The target was transcription factor Pcc1 from Nitrososphaerota.

Target sequence: MTPNSPTPPEISAFIQIRFKKKNEMYAVLRSLIADNTDFPNGLSIEMSPRDDDNNLLLCLSSKVGFETLLNTINELLEHISIAQKVISHA

Starting nanobody, numbered sequentially along the chain: EVQLLESGGGEVQPGGSLRLSCAASGFTFSDYPMHWYRQAPGKQREWVSTILPNGVTLYASSVKGRFTISRDNAKNTLYLQMSSLRAEDTAVYYCAKFPGPGITLNGPKYWGQGTLVTVKP

Here is the predicted structure of the unmutated complex.
Amino acid sequence: MTPNSPTPPEISAFIQIRFKKKNEMYAVLRSLIADNTDFPNGLSIEMSPRDDDNNLLLCLSSKVGFETLLNTINELLEHISIAQKVISHA
Amino acid sequence: EVQLLESGGGEVQPGGSLRLSCAASGFTFSDYPMHWYRQAPGKQREWVSTILPNGVTLYASSVKGRFTISRDNAKNTLYLQMSSLRAEDTAVYYCAKFPGPGITLNGPKYWGQGTLVTVKP
Repeated sequence: MTPNSPTPPEISAFIQIRFKKKNEMYAVLRSLIADNTDFPNGLSIEMSPRDDDNNLLLCLSSKVGFETLLNTINELLEHISIAQKVISHA
Repeated sequence: EVQLLESGGGEVQPGGSLRLSCAASGFTFSDYPMHWYRQAPGKQREWVSTILPNGVTLYASSVKGRFTISRDNAKNTLYLQMSSLRAEDTAVYYCAKFPGPGITLNGPKYWGQGTLVTVKP
């Protein structure tokens, strides 16, 4: 007899983005925070800047399916790429 | 239980200043980024400023140079010093905390009840 219902599978992805300069990492972080994006329930995206090596750590979790997670990752990477281009031309 | 309580709102003339405070409890305050958001009448809530545990501050472009976010970890209190206030700064200002110690793009989970700032036209 199973005492509890099983939790739905959770899919996680971890992405590290290395920046040459600390101010570039924080400028990208600011751009992402300023975009107030609504995500589906069961999708979670956490960002953590790491000063020691100028890495922005992205932790993504999805309980709503792999395709939704992949689409969200693609959207994030496009946004980050645009922000990096703007910063490099400043 | 996470609790956030804003104070310091009021009426002010254009060009004036106000200092908002947010008393926080129910979590290890110093471990978390803390945030200010605001909502003008008829508009969506918008991000204003963030202060990270390491002391780094981030600002929306509309307030950069006029607003200063700070924190006092010994008092579990977040501050927003607002200067050079304009009519468009009229809003309810909210202190906010995300679910974890990182910054989540899902938006904050915990909100205070807000404090009203009115800049007379």

Every structure and outcome described here was computed, and none was measured.

The first variant put arginine in place of Gly102 in the binder's CDR3, where the glycine backbone had hydrogen-bonded to target Glu46. Basically, the substitution pushed predicted binding sharply downward. No reliable complex emerged, so the arginine's contacts could not be read. A long side chain may not have fitted where the loop ran close to the target's strand. The starting design remained the parent sequence.

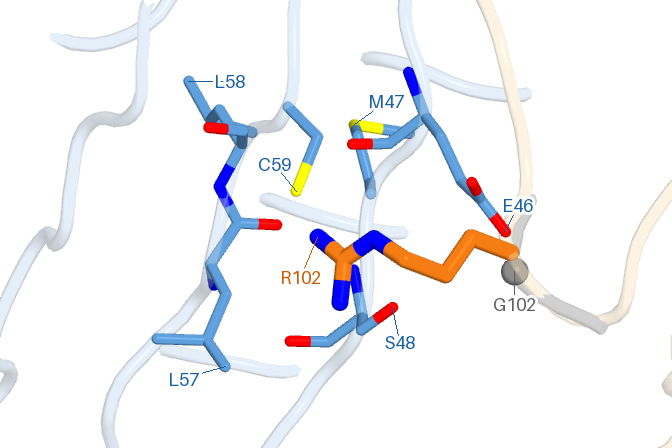
Arginine in place of Gly102, overlaid on the earlier pose, with the old side chain gray, the new one orange and target residues, including Glu46, Met47 and Ser48, blue. The close-ups each come from a single predicted structure, whose polar contacts are dashed; the text follows the consensus of the predictions, so the two can differ.

Next came threonine in place of Asn106, a CDR3 residue that had hydrogen-bonded to the backbone of target Leu43 and Ile45 and rested against Ser44. This variant was predicted to bind far less tightly than the parent sequence and was dropped. Its placement on the target was uncertain. Threonine, shorter and branched, probably could not reach the backbone as the asparagine amide had.

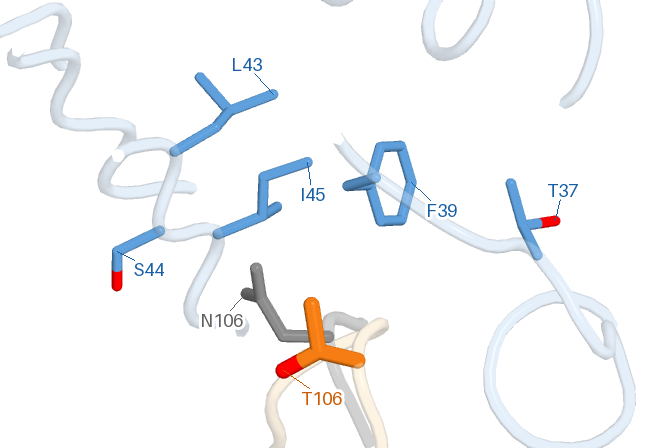
Threonine in place of Asn106, near target Phe39, Leu43, Ser44 and Ile45.

In CDR2, threonine went in place of Tyr59, which had only grazed target Arg30. Predicted binding under this substitution was improved. The threonine also made little contact with Arg30, but neighboring binder Leu58 now lay against it, suggesting that the smaller residue let this stretch settle closer. The variant became the parent sequence.

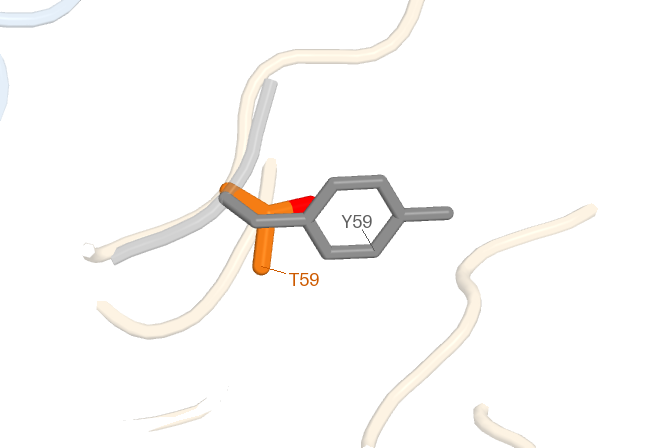
Threonine in place of Tyr59, with no target residue near enough to draw.

Proline was then tried in place of Gly102, the CDR3 residue whose backbone bonded to target Glu46. Modelled binding by this variant trailed that of the parent sequence by a wide margin, and glycine stayed. There was no dependable pose to inspect. Proline lacks an amide hydrogen and restricts the backbone; taken with the arginine result, this suggested that the position needed glycine's small size or flexibility.

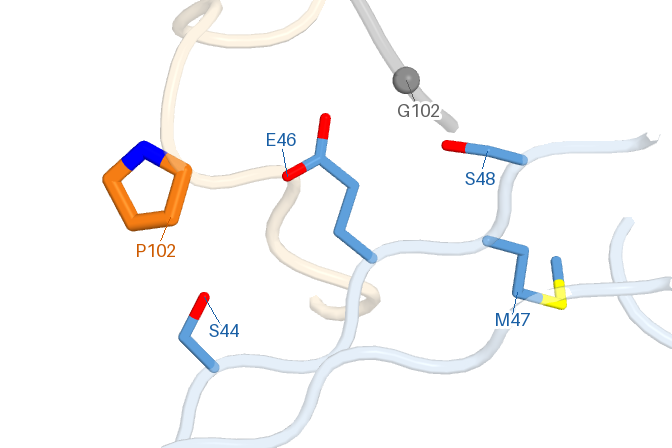
Proline in place of Gly102, overlaid on the earlier pose beside target Ser44, Glu46, Met47 and Ser48.

Another variant had tyrosine in place of Asn54, which had hydrogen-bonded from CDR2 to target Tyr26 and Asp51. Summed up briefly, the prediction was much worse. The binder could not be placed with confidence, and the substitution was discarded. An aromatic ring was possibly too bulky for a site served by a compact amide.

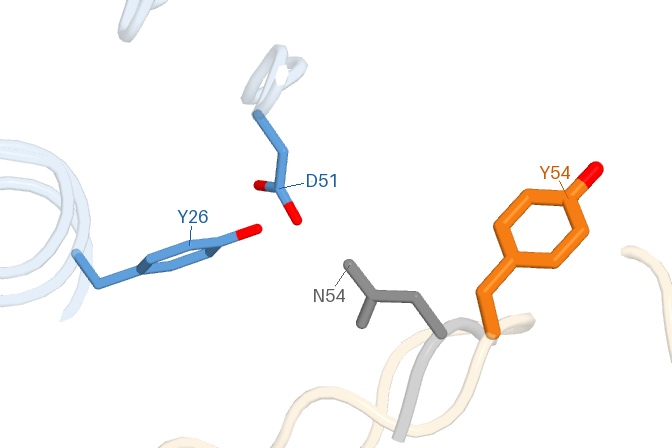
Tyrosine in place of Asn54, with target Tyr26 and Asp51.

Glycine in place of Asn106 removed the CDR3 side chain that had met target Ser44 and the backbone of Leu43 and Ile45. This pushed computed binding downward, so asparagine was kept. The glycine backbone bonded instead to target Asn36, which also gained a backbone hydrogen bond from binder Thr104 and contact with binder Leu105. The loop seemed to have shifted toward Asn36 without making up for its lost hold on the strand.

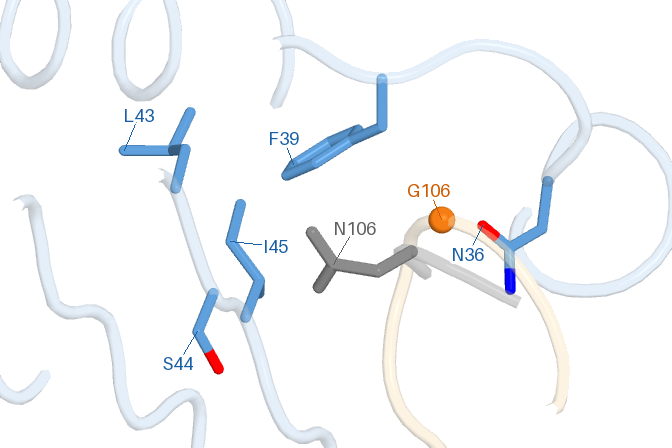
Glycine in place of Asn106, among target Asn36, Phe39, Leu43, Ser44 and Ile45.

Arginine in place of Gly100 and isoleucine in place of Pro101 came together in CDR3, where both old residues had just brushed target Glu46. The variant was predicted to bind more tightly than the parent sequence, and both substitutions were carried forward. Arg100 lay against Glu46 and formed a salt bridge with it, while Ile101 remained marginal. Binder Asn106 gained packing against target Phe39 and Ile45, and its hydrogen bond to Ile45 now ran between backbones; binder Leu58 lost contact with target Arg30. Charge pairing or a reshaped loop could have helped, but neither substitution could be credited alone.

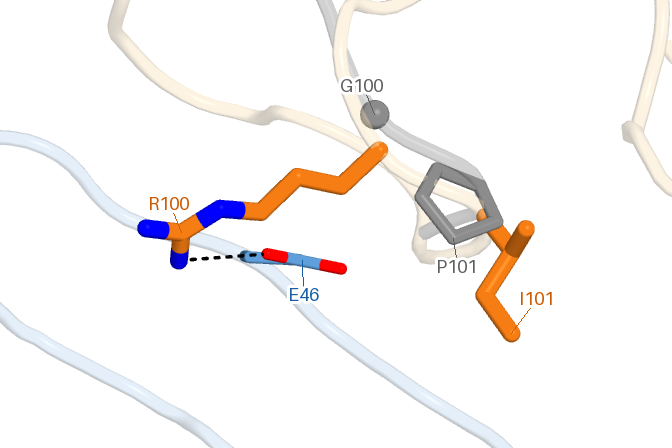
Arginine in place of Gly100 and isoleucine in place of Pro101, beside target Glu46.

The next variant combined histidine in place of Asn54 with valine in place of Ile103. In the parent sequence, Asn54 had bonded to target Asp51, while Ile103 in CDR3 had packed against target Leu29, Ile33 and Met47 and paired with the Met47 backbone. Predicted binding was severely impaired, and neither change was kept. His54 found no lasting contact, and Val103 retained all but Leu29. Binder Asn106 lost its hold on target Ile45, and binder Gln44 its hydrogen bond to target Asn36. Either the lost polar contact or the shorter hydrophobic side chain could have been responsible.

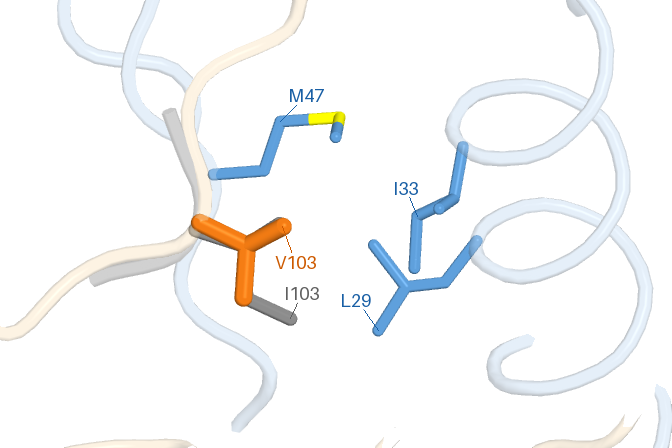
Valine in place of Ile103, with target Leu29, Ile33 and Met47.

Aspartate went in place of Ile101, which had scarcely reached target Glu46 from CDR3. Computed binding by this variant resembled that of the parent sequence, which was retained. Asp101 made no stable target contact, although binder Thr104 now touched Glu46 and hydrogen-bonded to it. Tolerance of both a hydrophobic and an acidic residue suggested that this side chain mattered little to the interface.

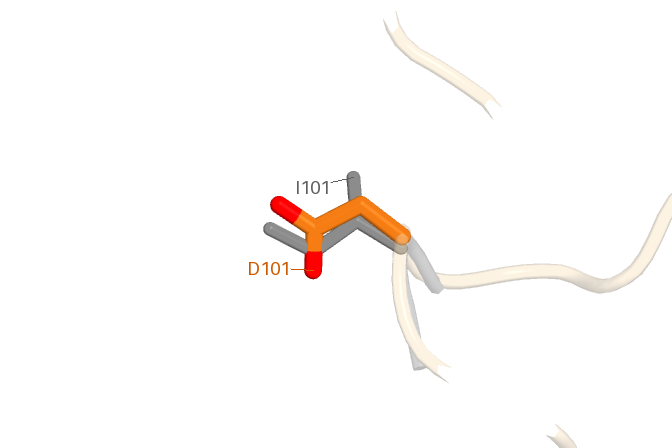
Aspartate in place of Ile101, with no target residue within drawing range.

Alanine in place of Arg100 was paired with leucine in place of Ile103. The arginine had formed the salt bridge to target Glu46, and the isoleucine had sat against target Leu29, Ile33 and Met47. In short, expected binding was far worse, and the pair was set aside. No trustworthy pose was obtained. Removing the charge or changing the hydrophobic shape might have done the damage, and this variant could not separate them.

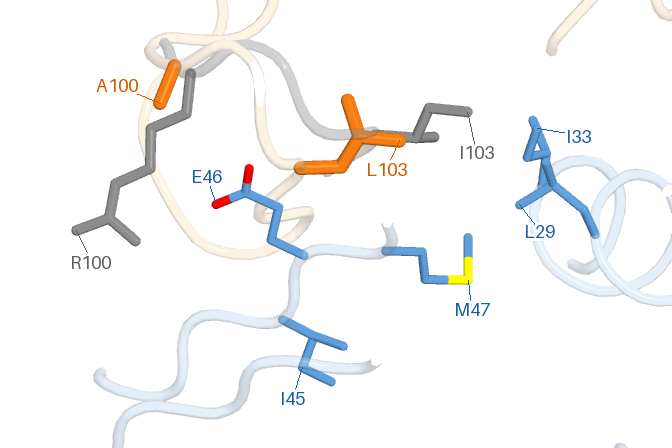
Alanine in place of Arg100 and leucine in place of Ile103, overlaid on the earlier pose with target Leu29, Ile33, Glu46 and Met47.

Farther along CDR3, leucine went in place of Lys109, which had no persistent target contact. The substitution moved predicted binding downward, and lysine stayed. Leucine did not engage the target either. Binder Leu58 regained target Arg30, but binder Asn106 lost its packing and backbone bond with target Ile45, and binder Gln44 its bond to target Asn36. The effect was presumably indirect, perhaps through the shape of the loop.

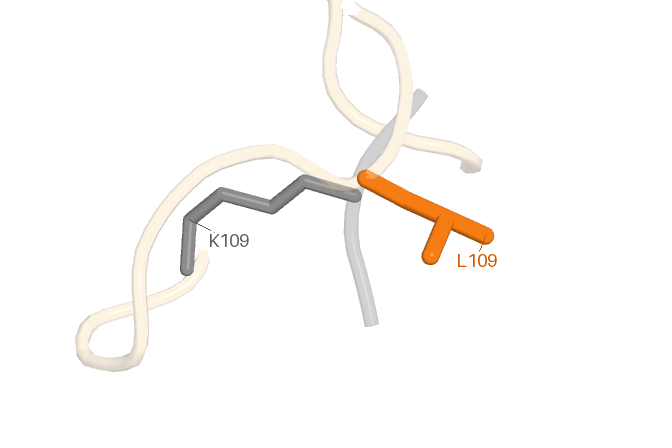
Leucine in place of Lys109, with no target residue close enough to show.

Leucine in place of Ile103 was then tested alone, at the CDR3 contact with target Leu29, Ile33 and Met47. This variant was predicted to bind much less tightly than the parent sequence and was not kept. Leu103 still touched Leu29 and Met47 and held the backbone bond to Met47, but no longer met Ile33. Since leucine and isoleucine differ only in branching, the patch appeared to select for shape as well as hydrophobicity. This substitution could also have accounted for the earlier result with alanine at position 100.

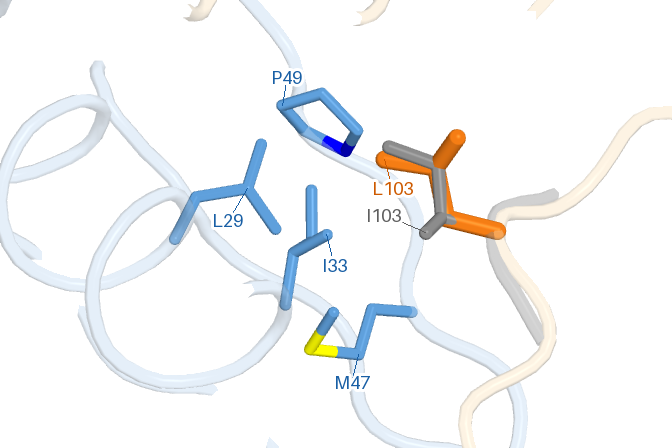
Leucine in place of Ile103, beside target Leu29, Ile33, Met47 and Pro49.

Glycine in place of Asn106 came up again, now in a parent sequence where the asparagine lay against target Phe39 and Ile45 and bonded to the backbone of Pro40, Leu43 and Ile45. Modelled binding was greatly impaired, and asparagine was again retained. Gly106 merely skimmed target Asn36, Thr37 and Phe39, and binder Gln44 lost its bond to Asn36. The penalty was larger than before, plausibly because the asparagine had become more closely engaged.

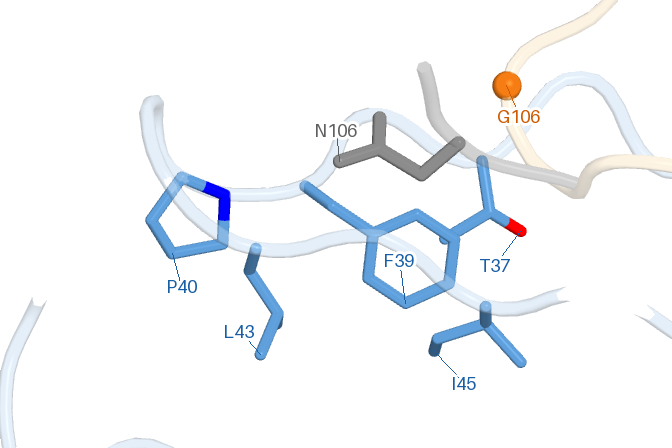
Glycine in place of Asn106, near target Thr37, Phe39, Pro40, Leu43 and Ile45.

Near the start of CDR3, aspartate went in place of Phe98, which had made no sustained contact with the target. Predicted binding by this variant surpassed that of the parent sequence, and it became the new parent. Asp98 had no sustained contact either, so the contacts did not explain the gain. An influence on the loop's conformation was one possibility.

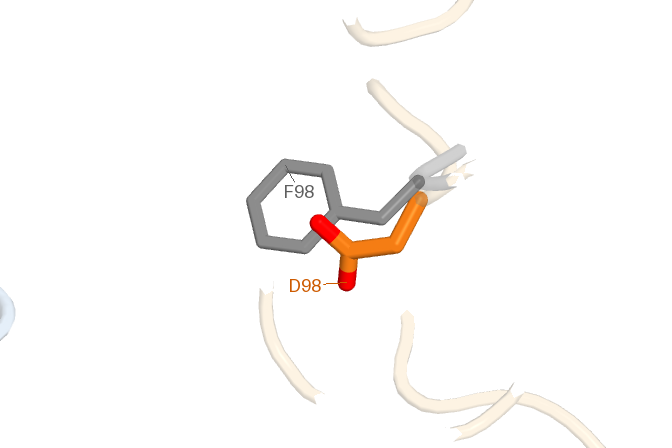
Aspartate in place of Phe98, with no target residue near enough to appear.

Tyrosine in place of Arg100 was combined with proline in place of Ile103. Arg100 had paired with target Glu46, while Ile103 had touched target Leu29 and Ile33 and bonded to the Met47 backbone. Put simply, the computed outcome was much worse, and the parent sequence stood. Tyr100 rested on Glu46 without a salt bridge. Pro103 kept the backbone bond and touched Ile33 and Met47 but not Leu29, and binder Asn106 gained contact with target Ser44. Incomplete coverage of the hydrophobic patch would fit the other results at position 103, though tyrosine may have contributed.

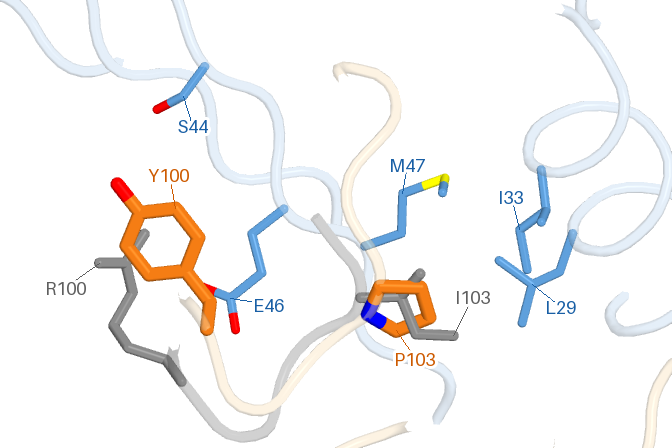
Tyrosine in place of Arg100 and proline in place of Ile103, with target Leu29, Ile33, Ser44, Glu46 and Met47.

Another CDR3 variant carried leucine in place of Ile103 and valine in place of Asn106. The isoleucine had covered target Leu29 and Ile33, and the asparagine had engaged target Phe39, Pro40, Leu43 and Ile45. Together the substitutions drove predicted binding steeply downward, and both were dropped. No credible arrangement of the complex emerged. Leucine had already been costly alone, and valine offered no side-chain hydrogen bonds, but its share of the loss was unknown.

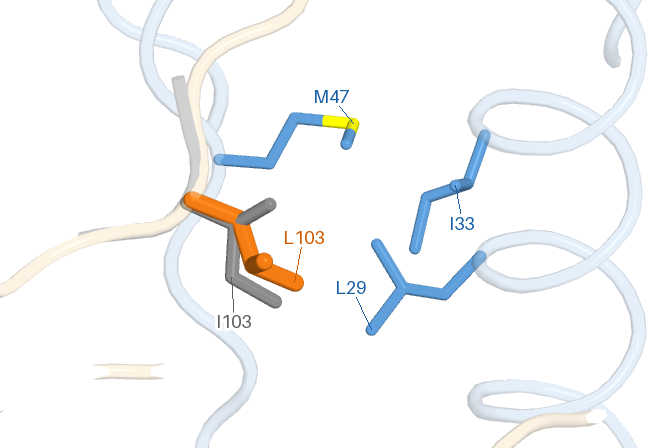
Leucine in place of Ile103, shown with target Leu29, Ile33 and Met47.

Serine went in place of Arg100, the CDR3 residue that had lain against target Glu46 in a salt bridge. The variant was predicted to bind about as tightly as the parent sequence, which was left unchanged. Ser100 hydrogen-bonded to Glu46. A small polar group thus seemed able to stand in for the charge pair, which argued against the salt bridge being essential.

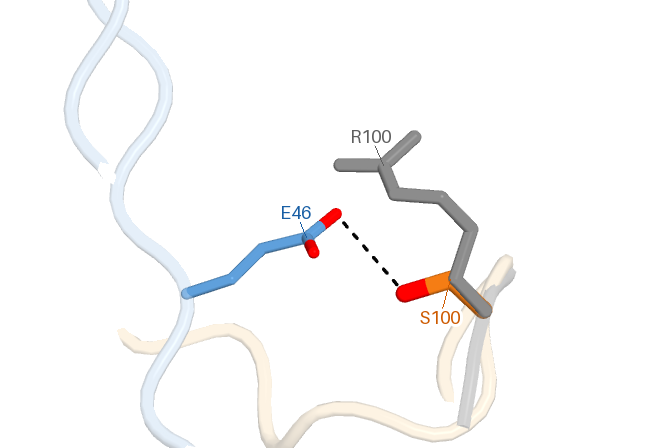
Serine in place of Arg100, beside target Glu46.

The best design carried threonine in place of Tyr59, aspartate in place of Phe98, arginine in place of Gly100 and isoleucine in place of Pro101. Its predicted binding was far better than that of the starting nanobody, with moderate confidence in the modelled interface. In that complex, binder Leu58 lay against target Arg30, and the backbone of binder Thr59 hydrogen-bonded to the same residue.

Final sequence: EVQLLESGGGEVQPGGSLRLSCAASGFTFSDYPMHWYRQAPGKQREWVSTILPNGVTLTASSVKGRFTISRDNAKNTLYLQMSSLRAEDTAVYYCAKDPRIGITLNGPKYWGQGTLVTVKP

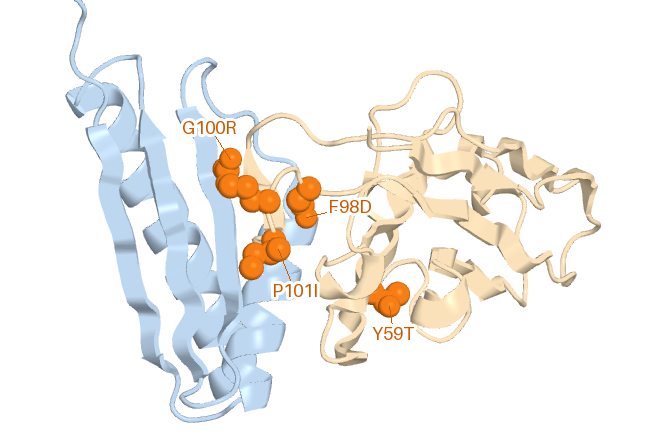
The whole final complex, with the target pale blue, the binder pale orange and the side chains that differ from the start as orange spheres.

Overall, the predictions favored a binder whose CDR3 ran along the target strand from Ile45 to Met47, held by backbone hydrogen bonds. They favored glycine at binder position 102, isoleucine at 103 to span target Leu29 and Ile33, and asparagine at 106 to reach the target backbone. In CDR2, they favored the compact amide of Asn54 beside target Tyr26 and Asp51. Binder Trp47, Leu52, Val56 and Leu58 covered the target helix, and binder Leu105 met target Leu32, Phe39, Ile45 and Met47, though none of these binder positions was varied.

Around that core, arginine or serine served at binder position 100 opposite target Glu46, and position 101 accepted isoleucine or aspartate. Binder Thr59, Asp98 and Lys109 were preferred despite little or no side-chain contact. The predictions argued against arginine or proline at 102, aromatic rings at 54, loss of the amide at 106, leucine at 109, and even a conservative change of shape at 103.